The binder covers a largely hydrophobic helical stretch near the N-terminus of its target, a GRAM domain-containing protein from an Acidobacteriota bacterium. This surface is rich in valine and methionine, with a glutamate toward one end and a serine-rich loop alongside. The binder is an 80-residue miniprotein that lays two helices against it.

Target sequence: MLFLILKTVMQAVGDSMGSMIAVEFPEGEVLMQEPKTTFMGQKSNELAQASEDGGLVLTRDGLHFVPSSSGMSLTIPVDRISNLSTPRRFLGKSKTFELLQVDFKSEDGIDDSAAFTVSNPKSWLQAIQSVMG

Starting binder sequence: QLPFSPIFDFIYDLLDLLRLLKAFNPLVEEIERRRRKRKKGGKGKEGEEEEELVERVKALFRPIRYYQRRLKRFIRRFLA

A model of the two together, with the target as the first chain:
Amino acid sequence: MLFLILKTVMQAVGDSMGSMIAVEFPEGEVLMQEPKTTFMGQKSNELAQASEDGGLVLTRDGLHFVPSSSGMSLTIPVDRISNLSTPRRFLGKSKTFELLQVDFKSEDGIDDSAAFTVSNPKSWLQAIQSVMG
Amino acid sequence: QLPFSPIFDFIYDLLDLLRLLKAFNPLVEEIERRRRKRKKGGKGKEGEEEEELVERVKALFRPIRYYQRRLKRFIRRFLA
């Protein structure tokens, strides 16, 4: 009884990130989304070294991370992406599965990197490459 | 000093989360409904009302995630 109620509530909470993405990115802008992703950190930002849960969205403009909490969003414009890879490690953190790593240039032209957990890293890699042109 | 306090906190958090979701979901649906109408009609004036709805949705999202984190912690601690 309580287990079924809790499961239903937690599923509805999981759906709320998808709803936030739909609110933030009008229909037709979203090429791919991952409502349940973990941001593994950003190489250049010491405050973004801890993992943070959120959603990952691909639009024609770039890759967008939407945090679940009051954390900061991250937007990587398509034209600043320099490399894509699917490693199992990022910033000293290891997973038994591949991550999506995005290497990019900051606004200042400095090399930077971020990584995310996604359900299918190769599909994400192909989708981002198709937007890059 | 109440021996059942963690259980009552869990139940109240669950009820608060349910109330938040009941407010959140209809607002999201209304925003999506207005966007479908705008796509056909193309009026800019309605953007101010939609913006207020978007801000209300954002305001509800934060406490939804707060109660989610509290419930996850309780589950880890007491329900293994």

All structures and binding effects described here are computed rather than measured. Each variant is made from the best design so far and compared with it.

Problem: What happens when Leu79, at the end of the binder's second helix, changes to Ala?

Solution: The change is predicted to be harmless, but it brings no gain and is not kept. Neither leucine nor alanine makes a lasting contact with the target, so shortening this side chain appears to cost the interface nothing.

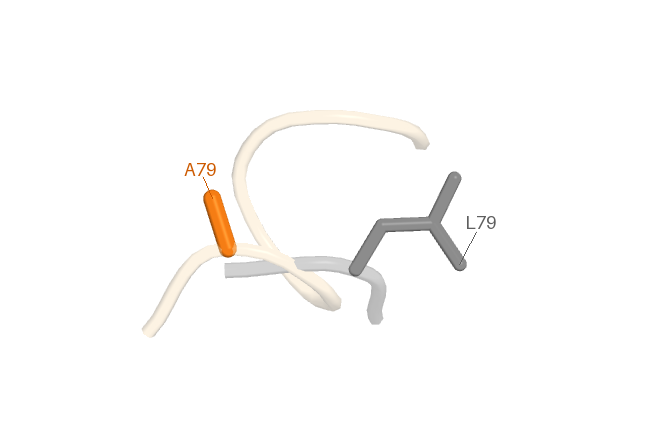
Leu79 to Ala, with the old side chain gray and the new one orange; target residues, blue in the close-ups, are too distant to be drawn here. Here and below, any dashes link polar atoms that lie close in one sampled model; the text goes by what most predictions agree on, which may be fewer bonds.

Problem: How does the design respond to changing Arg35 to Leu in its first helix?

Solution: The modelled interaction gets weaker, and Arg35 stays. The arginine hydrogen-bonds to the backbone of target Ala22 and Val23 and rests against Val23 and Pro26. Leucine's side chain cannot donate hydrogen bonds, which may be why the variant cannot be placed reliably on the target.

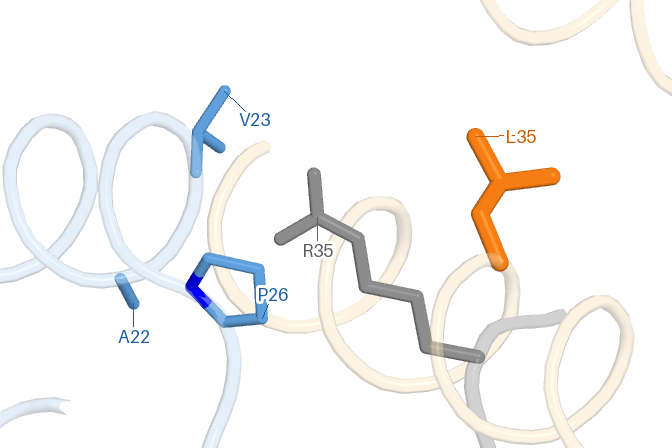
Arg35 to Leu, shown with target Ala22, Val23 and Pro26.

Problem: Gln68 to Lys adds a positive charge to the binder's second helix. What is the effect?

Solution: The two designs are about level by the score, so Gln68 remains. Both side chains lie against target Val13, presumably through their methylene groups. A hydrogen bond from binder Arg65 to the backbone of Val13 disappears, with no evident net cost.

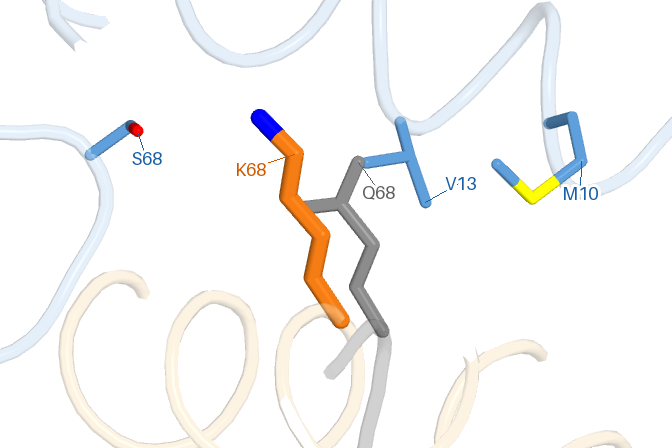
Gln68 to Lys beside target Met10, Val13 and Ser68.

Problem: What follows from Arg35 to Asn, which puts a small polar residue in the binder's first helix?

Solution: This change is expected to hurt and is set aside. The variant has no dependable position on the target. Asparagine can donate hydrogen bonds, but it is probably too short to reach the backbone of target Ala22 and Val23. Together with the leucine result, this suggests that the site needs both length and a hydrogen-bonding tip.

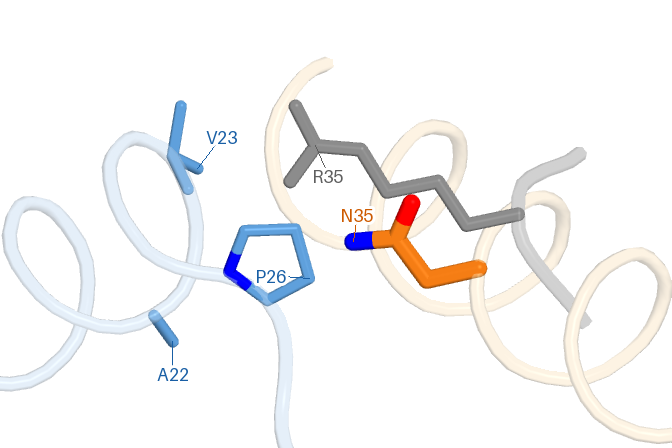
Arg35 to Asn near target Ala22, Val23 and Pro26.

Problem: A variant combines Phe10 to Tyr in the binder's first helix with Arg65 to Leu in its second. How does it fare?

Solution: It is inferior by the score, and neither change is kept. Phe10 touches target Leu2 and Leu6, while Arg65 bonds to the backbone of target Val13 and touches Ser68. The variant's arrangement is too uncertain to give new contacts. Tyrosine may put a hydroxyl among nonpolar groups, or leucine may fill arginine's space poorly, but the two effects cannot be separated.

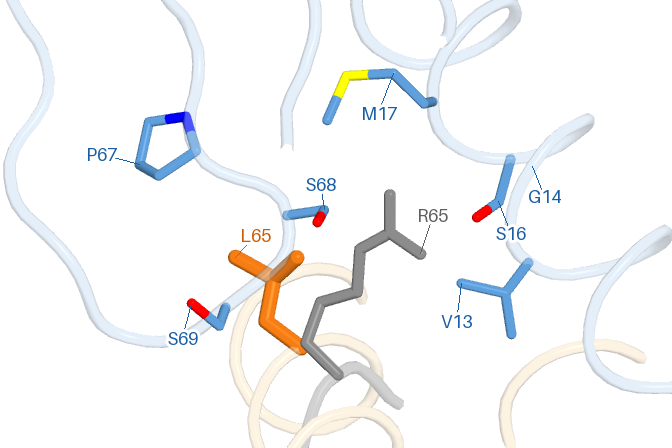
Arg65 to Leu amid target residues including Val13, Met17 and Ser68.

Problem: What results from changing Val28 to Ala and Glu32 to Trp, one turn apart on the binder's first helix?

Solution: The modelled interface deteriorates, and the starting design stands. Val28 fits against target Ser19 and Val23, whereas Glu32 only grazes target Ala22. With both changed, no convincing bound arrangement emerges. Alanine could leave a gap and tryptophan could crowd the target helix, and either or both may be responsible.

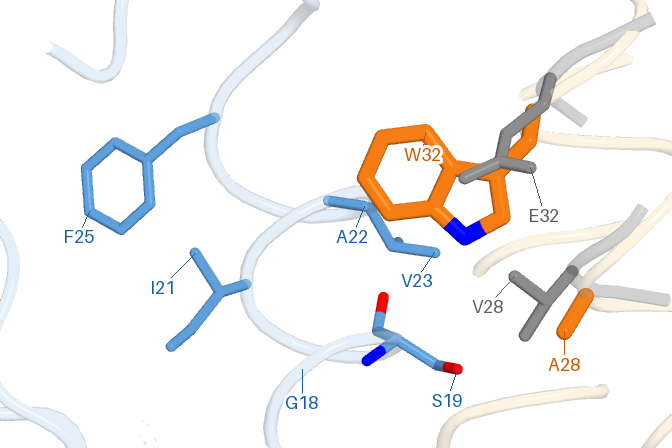
Val28 to Ala and Glu32 to Trp, with target residues including Ser19, Ala22 and Val23.

Problem: Lys58 to Arg exchanges one positive residue for another in the binder's second helix. What does it do?

Solution: The modelled interaction gets stronger, making this the best design so far. Both residues form a salt bridge with target Glu24, and neighboring binder Val57 gains a contact with target Met20. Arginine's broad guanidinium group may pair more favorably with the carboxylate, and the added nonpolar packing may also contribute.

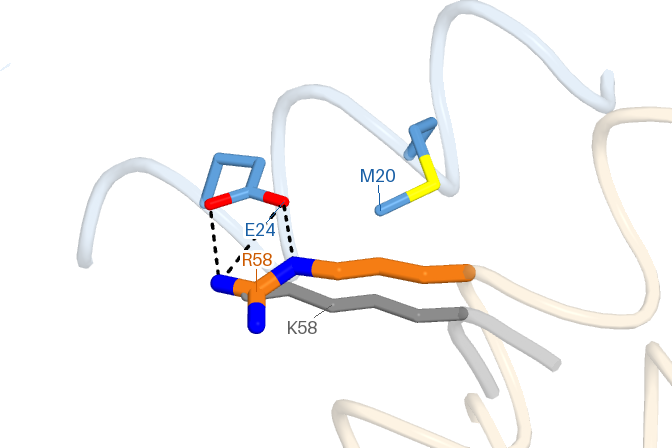
Lys58 to Arg, with target Met20 and Glu24.

Problem: What is the outcome of Ile31 to Val in the binder's first helix?

Solution: It is expected to make little difference, and Ile31 is retained. Isoleucine sits against target Val23, which the shorter valine scarcely reaches. Binder Val28, Arg35 and Val54 also meet Val23, perhaps making this one contact less important.

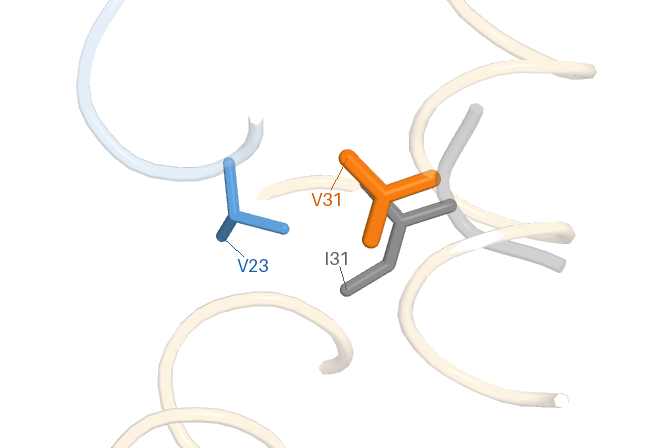
Ile31 to Val next to target Val23.

Problem: Arg65 to Phe replaces a charge with an aromatic ring in the binder's second helix. How does the variant compare?

Solution: It is superior by the score, and Phe65 is carried forward. Arginine at this stage bonds to the backbone of target Val13 and touches Met17 and Ser68. Phenylalanine gives up the bond and lies against Val13 and Ser68. Target Met10 also gains contacts with binder Gln68 and Leu71 while losing one with Lys72.

A flat, nonpolar ring plausibly suits the surface around Val13. The earlier leucine here came with a second change, so it does not show whether a ring is required.

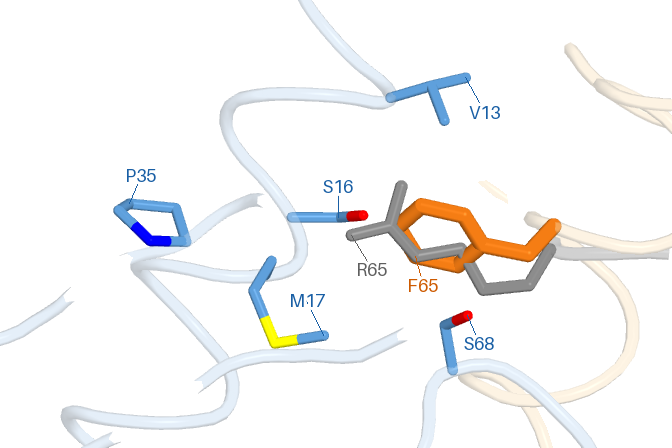
Arg65 to Phe among target residues including Val13, Met17 and Ser68.

Problem: What happens if Leu14, in the binder's first helix, changes to Gln?

Solution: The change is predicted to be very harmful and is dropped. Leu14 makes a hydrophobic contact with target Val9, and the glutamine variant finds no clear seat on the target. Although the two residues are similar in size, burying an amide without hydrogen-bond partners is costly, which likely explains the loss.

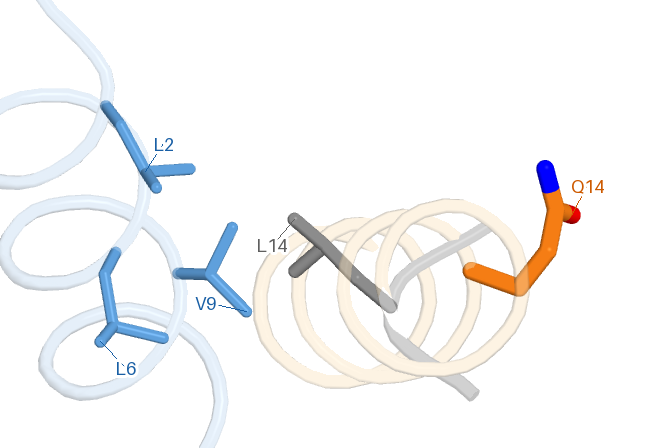
Leu14 to Gln, shown with target Leu2, Leu6 and Val9.

Problem: How does Val28 to Glu, also in the binder's first helix, affect the design?

Solution: The modelled interface deteriorates sharply, so Val28 stays. Valine covers target Ser19 and Val23, while the variant's contacts cannot be established. Glutamate would probably have to shed water beside Val23 with no positive target residue to compensate.

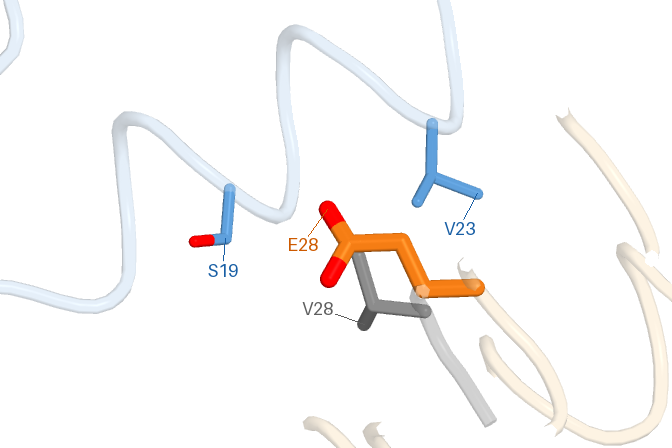
Val28 to Glu beside target Ser19 and Val23.

Problem: What is the joint effect of Arg62 to His and Ile64 to Leu in the binder's second helix?

Solution: The pair is expected to help, and both changes enter the best design so far. Arg62 touches only target Ser70, whereas His62 hydrogen-bonds to the backbone of Ser68 and Ser69 and nestles against Ser69 and Ser70. Ile64 contacts target Val13, but Leu64 merely brushes Val13 and Ser16. Elsewhere, binder Gln68 gains a hydrogen bond to the backbone of target Met10, binder Lys72 touches Met10 again, and binder Leu18 loses its contact with target Val9.

The fit of histidine's compact, polar ring to the serine loop is an appealing explanation, but neither change is tested alone.

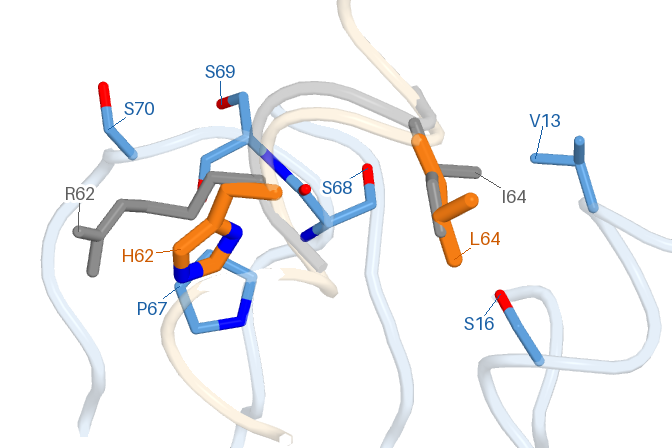
Arg62 to His and Ile64 to Leu, with target Val13, Ser16 and Pro67 through Ser70.

Problem: In this new background, what does Gln68 to Lys do in the binder's second helix?

Solution: Now it is predicted to be harmful, and Gln68 is kept. Lysine preserves the contacts with target Met10 and Val13 but loses the hydrogen bond to the Met10 backbone. Binder Leu18 regains target Val9, evidently without making up the difference. Glutamine had no such bond when this change was neutral, which suggests that its value depends on the surrounding design.

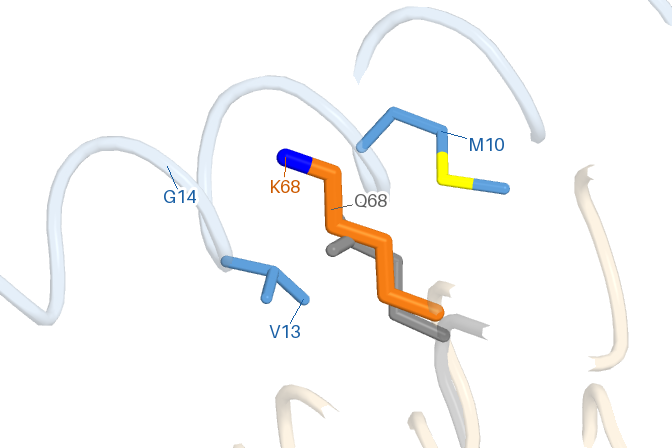
Gln68 to Lys near target Met10, Val13 and Gly14.

Problem: What comes of changing Phe61 to Asp in the binder's second helix?

Solution: The modelled interaction gets much weaker, and the change is discarded. Phe61 spans target Ser16, Met17 and Met20 on the helix and Ser68 on the loop. With aspartate, no trustworthy complex is predicted. A short, charged side chain probably can neither fill that space nor sit comfortably beside the methionines.

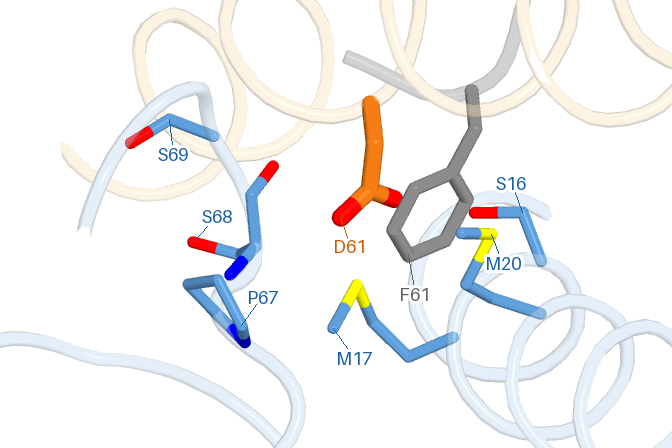
Phe61 to Asp amid target residues including Ser16, Met17, Met20 and Ser68.

Problem: How does a variant with Leu21 to Ile and Arg35 to His, both in the binder's first helix, perform?

Solution: It is far inferior by the score, so neither change is adopted. Leu21 lies against target Ala12 and Val13, and Arg35 bonds to the backbone of target Ala22 and Val23. Where the variant would sit is unclear. Histidine may lack arginine's reach, consistent with the other replacements there, but isoleucine's branching near the backbone could also disturb the fit.

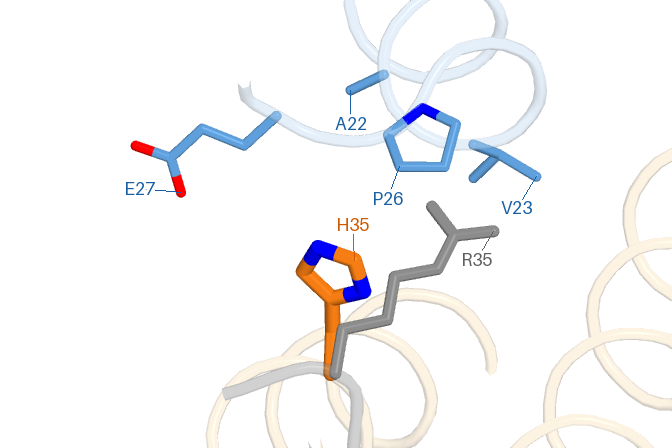
Arg35 to His, shown with target Ala22, Val23, Pro26 and Glu27.

Problem: Lys40 to Glu reverses a charge near the end of the binder's first helix. What follows?

Solution: The modelled interaction is essentially unchanged, and Lys40 stays. Neither residue keeps in contact with the target, so the charge here seems to matter little.

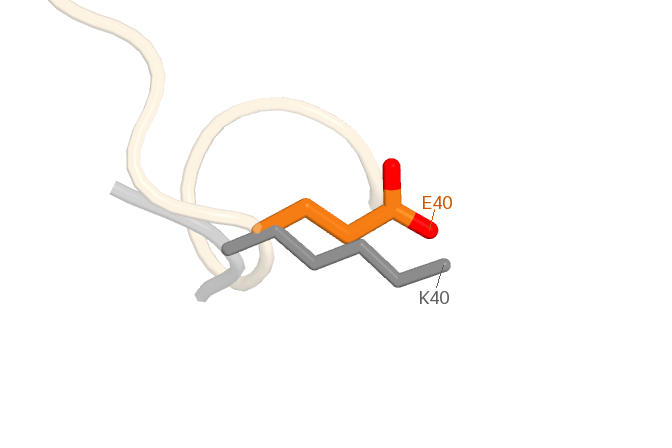
Lys40 to Glu, with no target residue near enough to be drawn.

The best design overall carries Lys58 to Arg, Arg62 to His, Ile64 to Leu and Arg65 to Phe. It is far superior to the start by the score, and its interface is predicted with moderate confidence.

Final binder sequence: QLPFSPIFDFIYDLLDLLRLLKAFNPLVEEIERRRRKRKKGGKGKEGEEEEELVERVRALFHPLFYYQRRLKRFIRRFLA

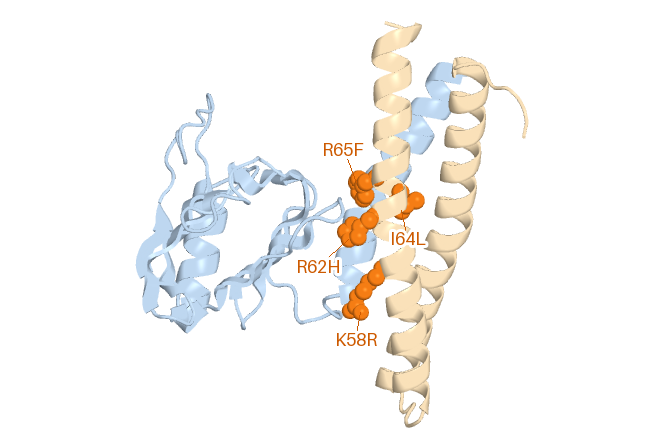
The whole final complex, with the target pale blue, the binder pale orange and the side chains that differ from the start as orange spheres.

For this target, the predictions favor a nonpolar binder face along the target helix. That means leucine at binder position 14 against target Leu6 and Val9, valine at 28 against Ser19 and Val23, and aromatic rings at 61 and 65 between the helix and target Ser68. Around this core they favor well-placed polar groups: Arg35 reaching the backbone of target Ala22 and Val23, Arg58 pairing with target Glu24, and Gln68 bonding to the backbone of target Met10. Binder His62 at the serine loop is favored too, though only tested together with Leu64.

The predictions argue against putting polar or charged side chains at binder positions 14, 28 and 61, shortening Arg35, or replacing Gln68 with lysine once its hydrogen bond has formed. They tolerate a slightly smaller residue at 31, and the changes tried at 40 and 79, away from the target, bring neither gain nor loss.